# Reading a nanobody interface one mutation at a time

Some binding sites ask for one kind of chemistry. This one asks for several at once. The target is a YdhG-like domain-containing protein from bacteria, and the patch considered here mixes greasy and aromatic side chains with lysines and stretches of exposed backbone. A binder has to bury oily surface without stranding polar groups, and answer positive charge without paying too much for it.

The binder is a nanobody, which reaches its target mainly through three loops, CDR1, CDR2 and CDR3. Each variant below changes one or two residues of the best design so far, the parent. Every structure and every effect on binding described here comes from a prediction model, not from a laboratory test, so whether any of these designs really binds is unknown.

Target sequence: MSLTTVDQYLETCPQERLPILNQVRQTIKEALPDAEECIKYGIPTYYQQQNLVHFSNAKTHLGFYPTPEGIIHFAKQFSPYKTSKGAVQFPFNQEIPYDLIREVSLWRLTEVKKGL

Starting nanobody: QVQLQESGGGLVQAGGSLTLSCAVSGLILGLLTYGWFRQAPGKEREFVAAIGVIYGDKYYTDSVKGRFTISRDNAKNTVFLQMNSLKPEDTAVYYCAASSEYLGDEVPKEENYDYWGQGTQVTVSS

A model of the two together, with the target as the first chain:
Amino acid sequence: MSLTTVDQYLETCPQERLPILNQVRQTIKEALPDAEECIKYGIPTYYQQQNLVHFSNAKTHLGFYPTPEGIIHFAKQFSPYKTSKGAVQFPFNQEIPYDLIREVSLWRLTEVKKGL
Amino acid sequence: QVQLQESGGGLVQAGGSLTLSCAVSGLILGLLTYGWFRQAPGKEREFVAAIGVIYGDKYYTDSVKGRFTISRDNAKNTVFLQMNSLKPEDTAVYYCAASSEYLGDEVPKEENYDYWGQGTQVTVSS
Repeated sequence: MSLTTVDQYLETCPQERLPILNQVRQTIKEALPDAEECIKYGIPTYYQQQNLVHFSNAKTHLGFYPTPEGIIHFAKQFSPYKTSKGAVQFPFNQEIPYDLIREVSLWRLTEVKKGL
Repeated sequence: QVQLQESGGGLVQAGGSLTLSCAVSGLILGLLTYGWFRQAPGKEREFVAAIGVIYGDKYYTDSVKGRFTISRDNAKNTVFLQMNSLKPEDTAVYYCAASSEYLGDEVPKEENYDYWGQGTQVTVSS
């Protein structure tokens, strides 16, 4: 059976990682109550009109994918973290910035609603 | 348990074209970069091209820019390498590879590709 839900994705992740990943999931769901939670590209995705954000469980970091525009817009707040085009890494050996994840997720929805 | 299976290799004359395919099967979990590498006789394996899964960014080694195009069919989990204007120096075994690393400003280093195909021979005669 292919992976089609975020629940199925989390079942494949290490048990010790689940508290953090569930909190990331809940943070995004609370910020984006009307977004569709789905799997795209093999990773958790939140969709409303367009893909808003994705996240992934990497070996040593949480991958967060708010689009290239999101990385540029939040460059100052992402300055403590490794970034690249469309992605930011939040190391698991540090506190995950849940408030920042919430803020970026909300910003993405606002931008998509502007029709840009 | 992801499997990569290349096809489309063969013998072609200089100036010709070939399309390589890489079928990706199994439990596809968080594979964010697909790449093509090649190894010519007596040389080290080298990067050819990569494509990012999330945003579709593409990268090419300099010697193939303008001649090769990497692409991906999301629905069929297949990666392609269209090779045009082939030269004898393109002769190599071509490998498809997949990485869990995100393709951003830098292509994942060869050591960070977790899955590899068996390779397909491309021979370009003069």

Residues are numbered sequentially along each chain shown, not by an antibody scheme. In the starting model, CDR1 lies near the target's Tyr9, Gly42 and Ile43. CDR2 covers Tyr41, Tyr65 and the loop from Thr67, and reaches Lys85. CDR3 touches Tyr65 and the stretch from Ser84 to Ala87.

## 1. I54V in CDR2

Does I54V weaken binding? No, predicted binding looks unaffected, and the starting design remains the parent. The binder's Ile54 packs against the target's Tyr41 and Tyr65. Valine, one carbon shorter, keeps Tyr41 but loses Tyr65. Both side chains are oily and similar in shape, which may be why the trim costs so little here.

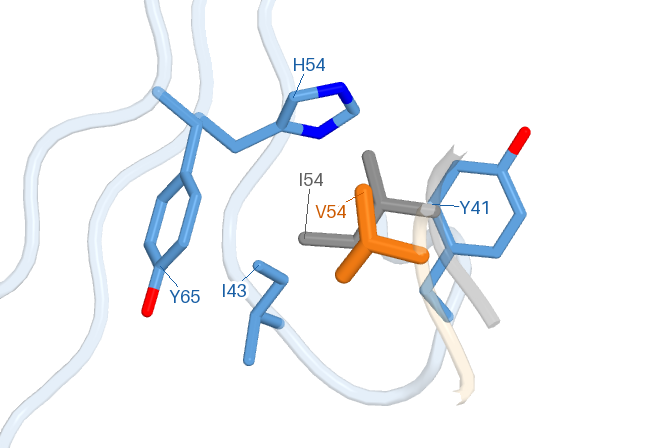
Close-up of I54V, with the old side chain in gray, the new one in orange and the target's Tyr41, Ile43, His54 and Tyr65 in blue. Dashes in these pictures mark polar contacts in a single prediction; the text counts only contacts that most of the models share.

## 2. G30E and L32Q in CDR1

Do G30E and L32Q together reduce the binder's affinity for the target? Yes, the model predicts a plain reduction, so the starting design stays the parent. Before the change, Gly30 forms a backbone-to-backbone hydrogen bond with the target's Gly42, and Leu32 packs on Ile43. Afterwards Glu30 has no lasting contact and Gln32 only grazes Tyr41 and Ile43. The whole binder also shifts, and the side chains of Tyr55 and Tyr102 each lose a hydrogen bond to the target's backbone. Placing a charge and a polar amide near an oily patch is a plausible cause, but the pair can't tell us which mutation does the harm.

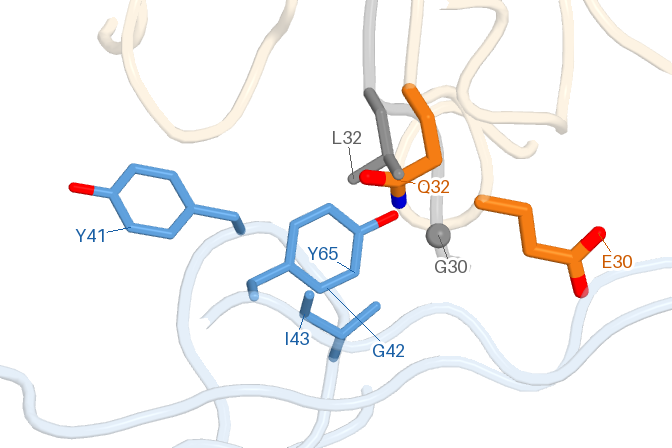
Close-up of G30E and L32Q with the target's Tyr41, Gly42, Ile43 and Tyr65.

## 3. D57H in CDR2

Is the D57H variant a weaker binder of the target? Not weaker; it is predicted to be stronger, and it becomes the new parent. Asp57 forms a salt bridge with the target's Lys85 and packs against it. His57 gives up that charge pair but still packs on Lys85, and its side chain now hydrogen-bonds to the lysine's backbone. Nearby, Tyr55 exchanges a hydrogen bond to the backbone of Gly86 for one to the backbone of Tyr65. The new bonding may more than repay the lost salt bridge.

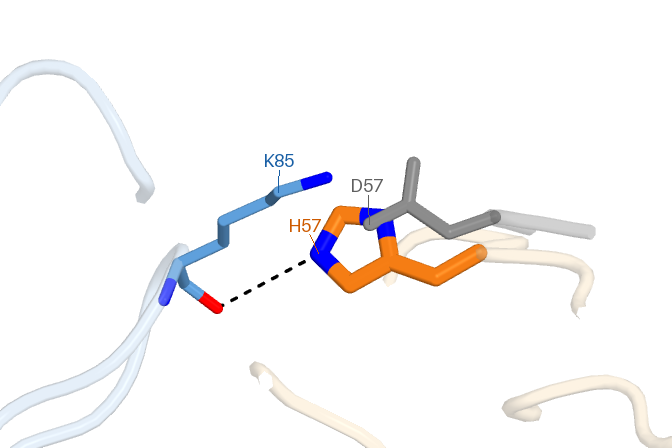
Close-up of D57H beside the target's Lys85.

## 4. L32N in CDR1

What should we expect L32N to do to the strength of binding? Probably weaken it, and by a large margin, so the D57H design stays the parent. Leu32 packs on the target's Ile43. With asparagine there, the model no longer settles on a believable placement for the binder, so there are no new contacts to interpret. A likely reason is that asparagine is polar and offers Ile43 much less oily surface than leucine does. This time the mutation stands alone, so the predicted loss belongs to position 32.

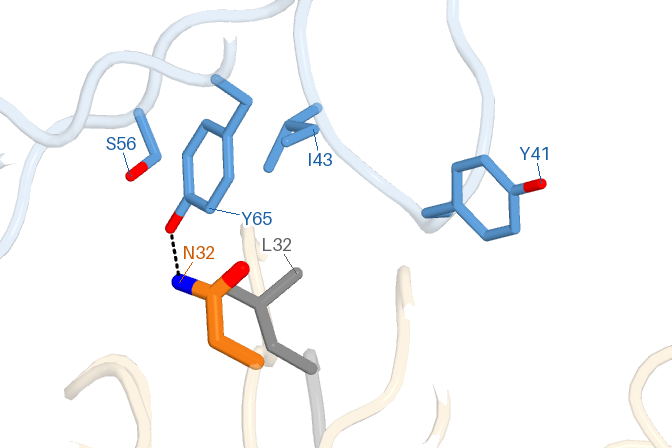
Close-up of L32N with the target's Tyr41, Ile43, Ser56 and Tyr65.

## 5. L29A in CDR1 and G52N in CDR2

Is the variant carrying L29A and G52N expected to keep, gain or lose binding? It is likely to gain, and both mutations carry forward into a new parent. At the mutated positions themselves, little seems to improve. Leu29 packs on the target's Thr12 and Gly42, while Ala29 makes only glancing contact there, and residue 52 has no lasting contact before or after. The gains lie elsewhere: Leu32 now packs on Tyr65, Ile54 on His54 and Glu101 on His61, although Tyr102 no longer packs on Lys85. The smaller residue 29 may let the neighboring loops settle closer, but the two mutations were made together and their shares can't be separated.

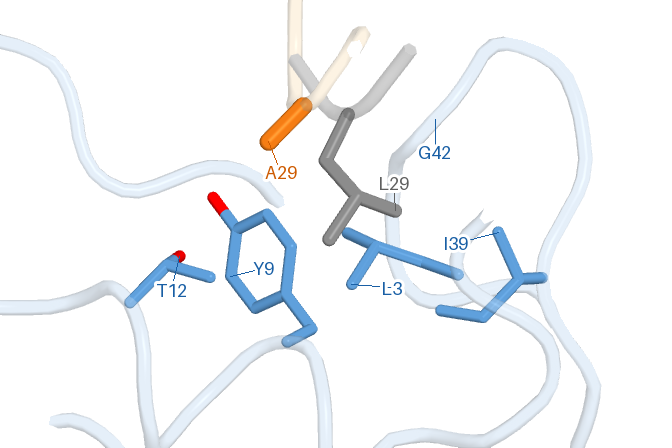
Close-up of L29A with the target's Leu3, Tyr9, Thr12, Ile39 and Gly42.

## 6. Y55L in CDR2

How does Y55L affect the way the binder recognizes the target? Predicted recognition suffers badly, and the parent is unchanged. Tyr55 is a busy residue: its side chain hydrogen-bonds to the backbone of the target's Tyr65 and Thr67, and it packs on Tyr65, Thr67, Pro68 and Gly86. Leu55 keeps Pro68 and picks up Lys85, but the rest goes. Leu32 also loses Tyr65, and Ile54 loses His54. Leucine is oily enough to pack but has no hydroxyl group, so it can't replace the hydrogen bonds, which probably explains part of the loss.

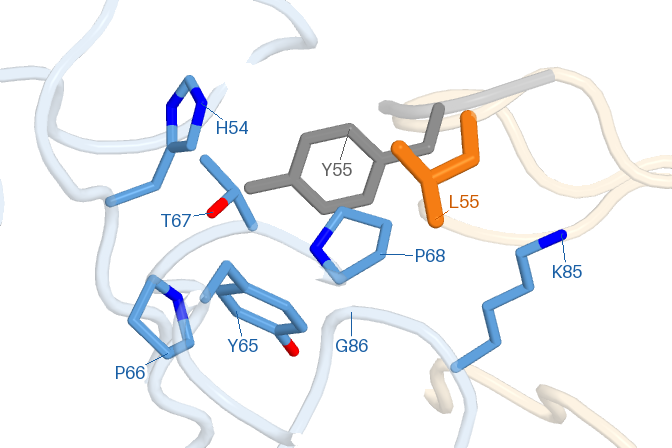
Close-up of Y55L with the target's His54, Tyr65, Pro66, Thr67, Pro68, Lys85 and Gly86.

## 7. G26L in CDR1 and D105S in CDR3

Do G26L and D105S weaken binding when made together? No, predicted binding is about the same, and the parent stays as it was. Gly26 merely brushes the target's Met1, and Asp105 does little more with Ser84 and Lys85. Both replacements lose even that, and nearby Leu27 stops packing on Leu3. Since both positions sit at the margin of the contact, a small effect is unsurprising, though two opposing effects could also be canceling out.

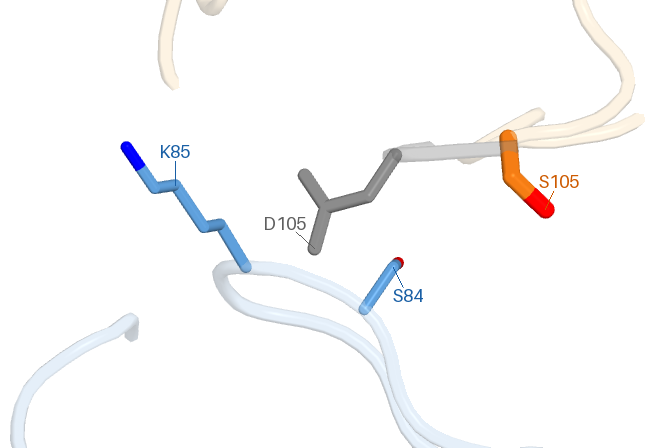
Close-up of D105S with the target's Ser84 and Lys85.

## 8. L31Y in CDR1

Does L31Y reduce the binder's affinity? Yes, the model predicts a plain drop, and the parent is kept. Leu31 has only a marginal contact with the target's Tyr41, and Tyr31 has none that lasts. The clearer changes are at a distance: Leu32 no longer packs on Tyr65, nor Glu101 on His61. The bulkier aromatic ring may disturb how the loops sit, but the contacts don't establish this.

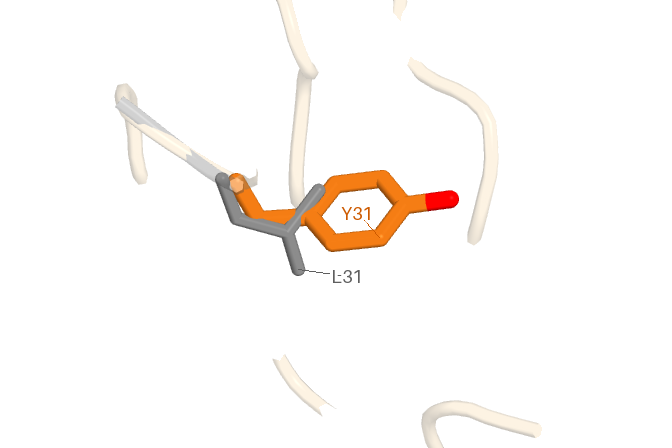
Close-up of L31Y, with no target residue close enough to be drawn.

## 9. G26A in CDR1

Does G26A make for a weaker binder? Not weaker, just equivalent by prediction, so the parent carries on. Gly26 again has only its slight touch on the target's Met1 to lose, and Ala26 loses it. More surprisingly, Leu27 comes off Leu3 and the backbone hydrogen bond between the binder's Gly30 and the target's Gly42 disappears, with no visible penalty. The contacts alone don't explain why the result holds level.

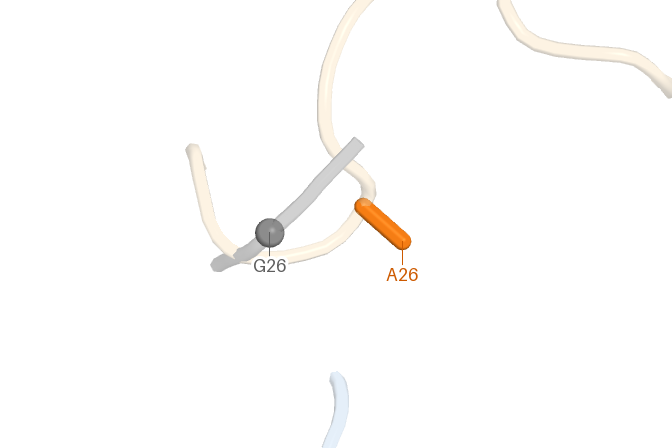
Close-up of G26A, with no target residue close enough to be drawn.

## 10. G30A in CDR1

What would we expect G30A to do to binding strength? Probably strengthen it, and this variant becomes the new parent. Gly30 meets the target's Gly42 through a backbone-to-backbone hydrogen bond. Ala30 gives that up and packs on Gly42 instead. Glu101 gains packing on Ala58, while Leu27 loses Leu3 and Leu32 loses Tyr65. Alanine's small methyl group adds a little oily surface without much bulk, which may suit the tight space beside a glycine.

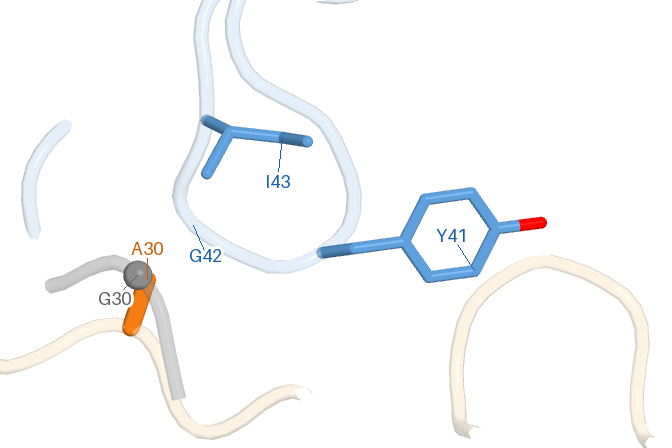
Close-up of G30A with the target's Tyr41, Gly42 and Ile43.

## 11. D114V in CDR3

Should the D114V variant keep, gain or lose binding? It is likely to lose some, a plain predicted decline, and the G30A design remains the parent. Asp114 forms a salt bridge with the target's Lys59. Val114 has no lasting contact with the target at all. The simplest reading is that an uncharged, oily side chain can't pair with the lysine.

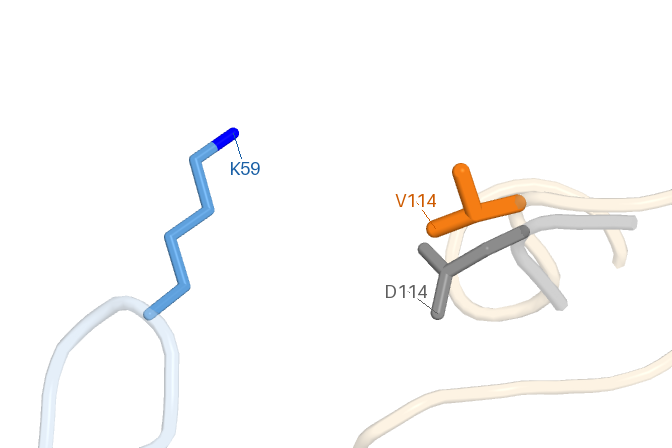
Close-up of D114V beside the target's Lys59.

## 12. Y55A in CDR2 and D105E in CDR3

What do Y55A and D105E do to recognition of the target? It suffers severely in the model, and the parent stays put. Tyr55 still brings its two side-chain hydrogen bonds to the target's backbone and its broad packing from Tyr65 to Gly86, whereas Asp105 only skims Lys82. With both replaced, the predicted placement of the binder becomes unreliable. Alanine removes both the ring and the hydroxyl, so Tyr55 is the likelier source of trouble, but the pair doesn't prove it.

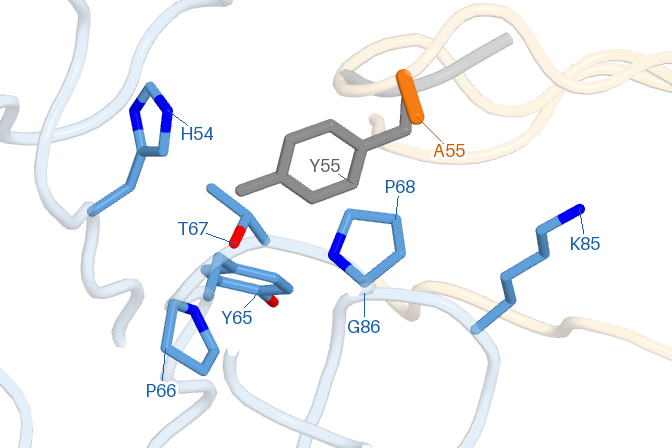
Close-up of Y55A with the target's His54, Tyr65, Pro66, Thr67, Pro68, Lys85 and Gly86.

## 13. A30E in CDR1 and G104R in CDR3

Do A30E and G104R together weaken binding? Yes, by a wide predicted margin, and the parent is retained. Glu30 does find partners, with a hydrogen bond to the target's Tyr9 and packing on Tyr9 and Ile43, in place of Ala30's packing on Gly42. Arg104 packs on Ser84 but sits close to Lys82. Elsewhere, Glu106 loses its salt bridge with Lys82, and Glu101 loses Ala58. Two positive charges near each other should repel, which may contribute, though the result can't be assigned to either mutation.

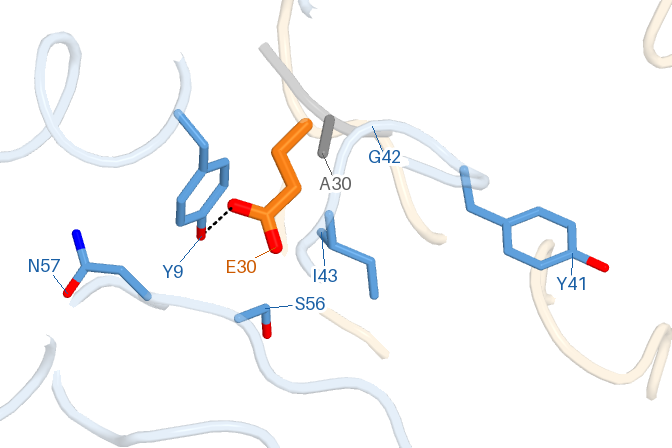
Close-up of A30E with the target's Tyr9, Tyr41, Gly42, Ile43, Ser56 and Asn57.

## 14. I54D in CDR2

Does I54D reduce affinity for the target? Yes, greatly, according to the model, and the parent doesn't change. In this parent Ile54 packs on four target residues: Tyr41, Ile43, His54 and Tyr65. With aspartate, no trustworthy placement emerges. Burying a negative charge among mostly oily and aromatic neighbors is expected to be costly, whereas valine at this position, tried on the starting design, kept the oily character.

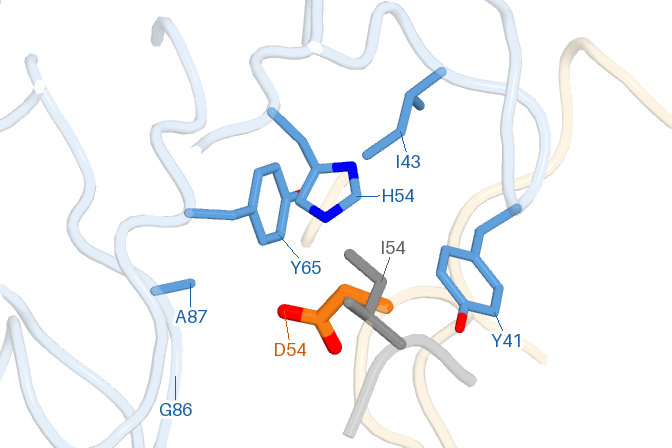
Close-up of I54D with the target's Tyr41, Ile43, His54, Tyr65, Gly86 and Ala87.

## 15. Y55L in CDR2, on the newer parent

Now that the parent carries G30A, is Y55L still a weaker binder? Yes, much weaker by prediction, so the parent stands. Tyr55 makes the same contacts as when this mutation was first tried: hydrogen bonds to the backbone of the target's Tyr65 and Thr67, and packing along Tyr65, Thr67, Pro68 and Gly86. This time the leucine variant has no dependable modeled placement. The missing hydroxyl remains a reasonable explanation, and the added methyl at residue 30 doesn't rescue it.

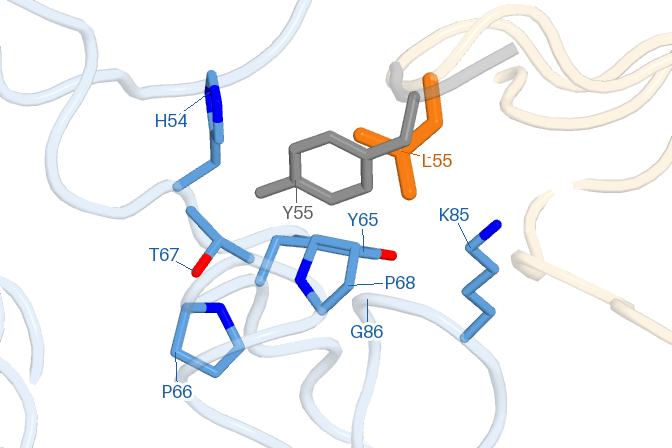
Close-up of Y55L on the newer parent, with the target's His54, Tyr65, Pro66, Thr67, Pro68, Lys85 and Gly86.

## 16. E101F in CDR3

What would we expect E101F to do to binding? Probably weaken it, and heavily, leaving the parent in place. Yet Phe101 packs on the same two target residues as Glu101, Ala58 and His61. What disappears is the neighboring salt bridge between the binder's Asp114 and the target's Lys59. That may be part of the cost, but D114V loses the same bridge with a smaller predicted drop, so the contacts leave the rest unexplained.

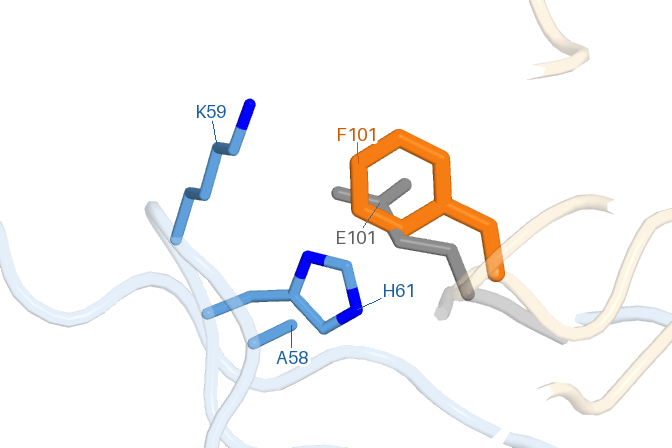
Close-up of E101F with the target's Ala58, Lys59 and His61.

## The design that comes out on top

The best design is the parent that emerged from G30A. It carries D57H, L29A, G52N and G30A, and is predicted to bind far better than the starting nanobody.

Best design: QVQLQESGGGLVQAGGSLTLSCAVSGLIAALLTYGWFRQAPGKEREFVAAINVIYGHKYYTDSVKGRFTISRDNAKNTVFLQMNSLKPEDTAVYYCAASSEYLGDEVPKEENYDYWGQGTQVTVSS

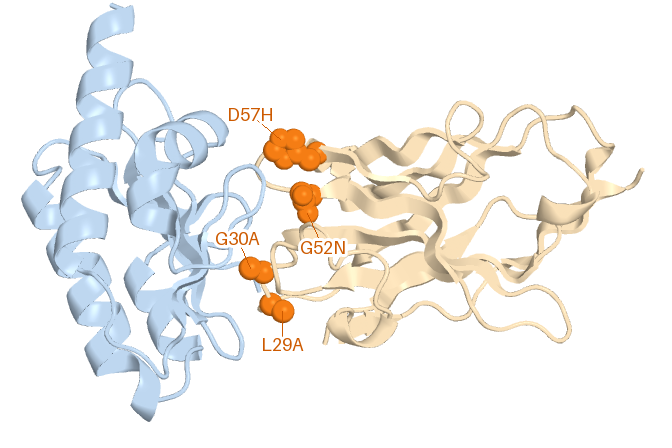
The whole final complex, with the target in pale blue, the binder in pale orange and the side chains that differ from the start as orange spheres.

## What this target wants from a binder

The predictions favor an oily core. Position 54 needs an aliphatic side chain against the target's Tyr41, Ile43, His54 and Tyr65: valine holds level with isoleucine on the starting design, while aspartate fails badly. Position 32 wants leucine against Ile43; asparagine alone is very costly, and glutamine appears in a losing pair.

Position 55 wants tyrosine, which combines packing with hydrogen bonds to the target's backbone. Leucine fails on two different parents, and alanine fails in a pair.

Around the lysines, the best answer varies. Aspartate at 114 is favored opposite Lys59, but at 57 histidine beats aspartate beside Lys85, so a salt bridge isn't always the best choice. Glutamate at 101 is strongly preferred to phenylalanine, for reasons only partly visible. Glu106 pairs with Lys82 in the best design, though it was never mutated.

Position 30 favors small alanine over glycine; glutamate there appears only in losing pairs. Alanine at 29 and asparagine at 52 help as a pair, with their separate effects unknown. Position 31 prefers leucine to tyrosine, and position 26 tolerates alanine.

What to avoid, then, is polar or charged side chains in the oily core and the loss of Tyr55. Added positive charge near Lys82 is also a risk, though it was tested only alongside another mutation.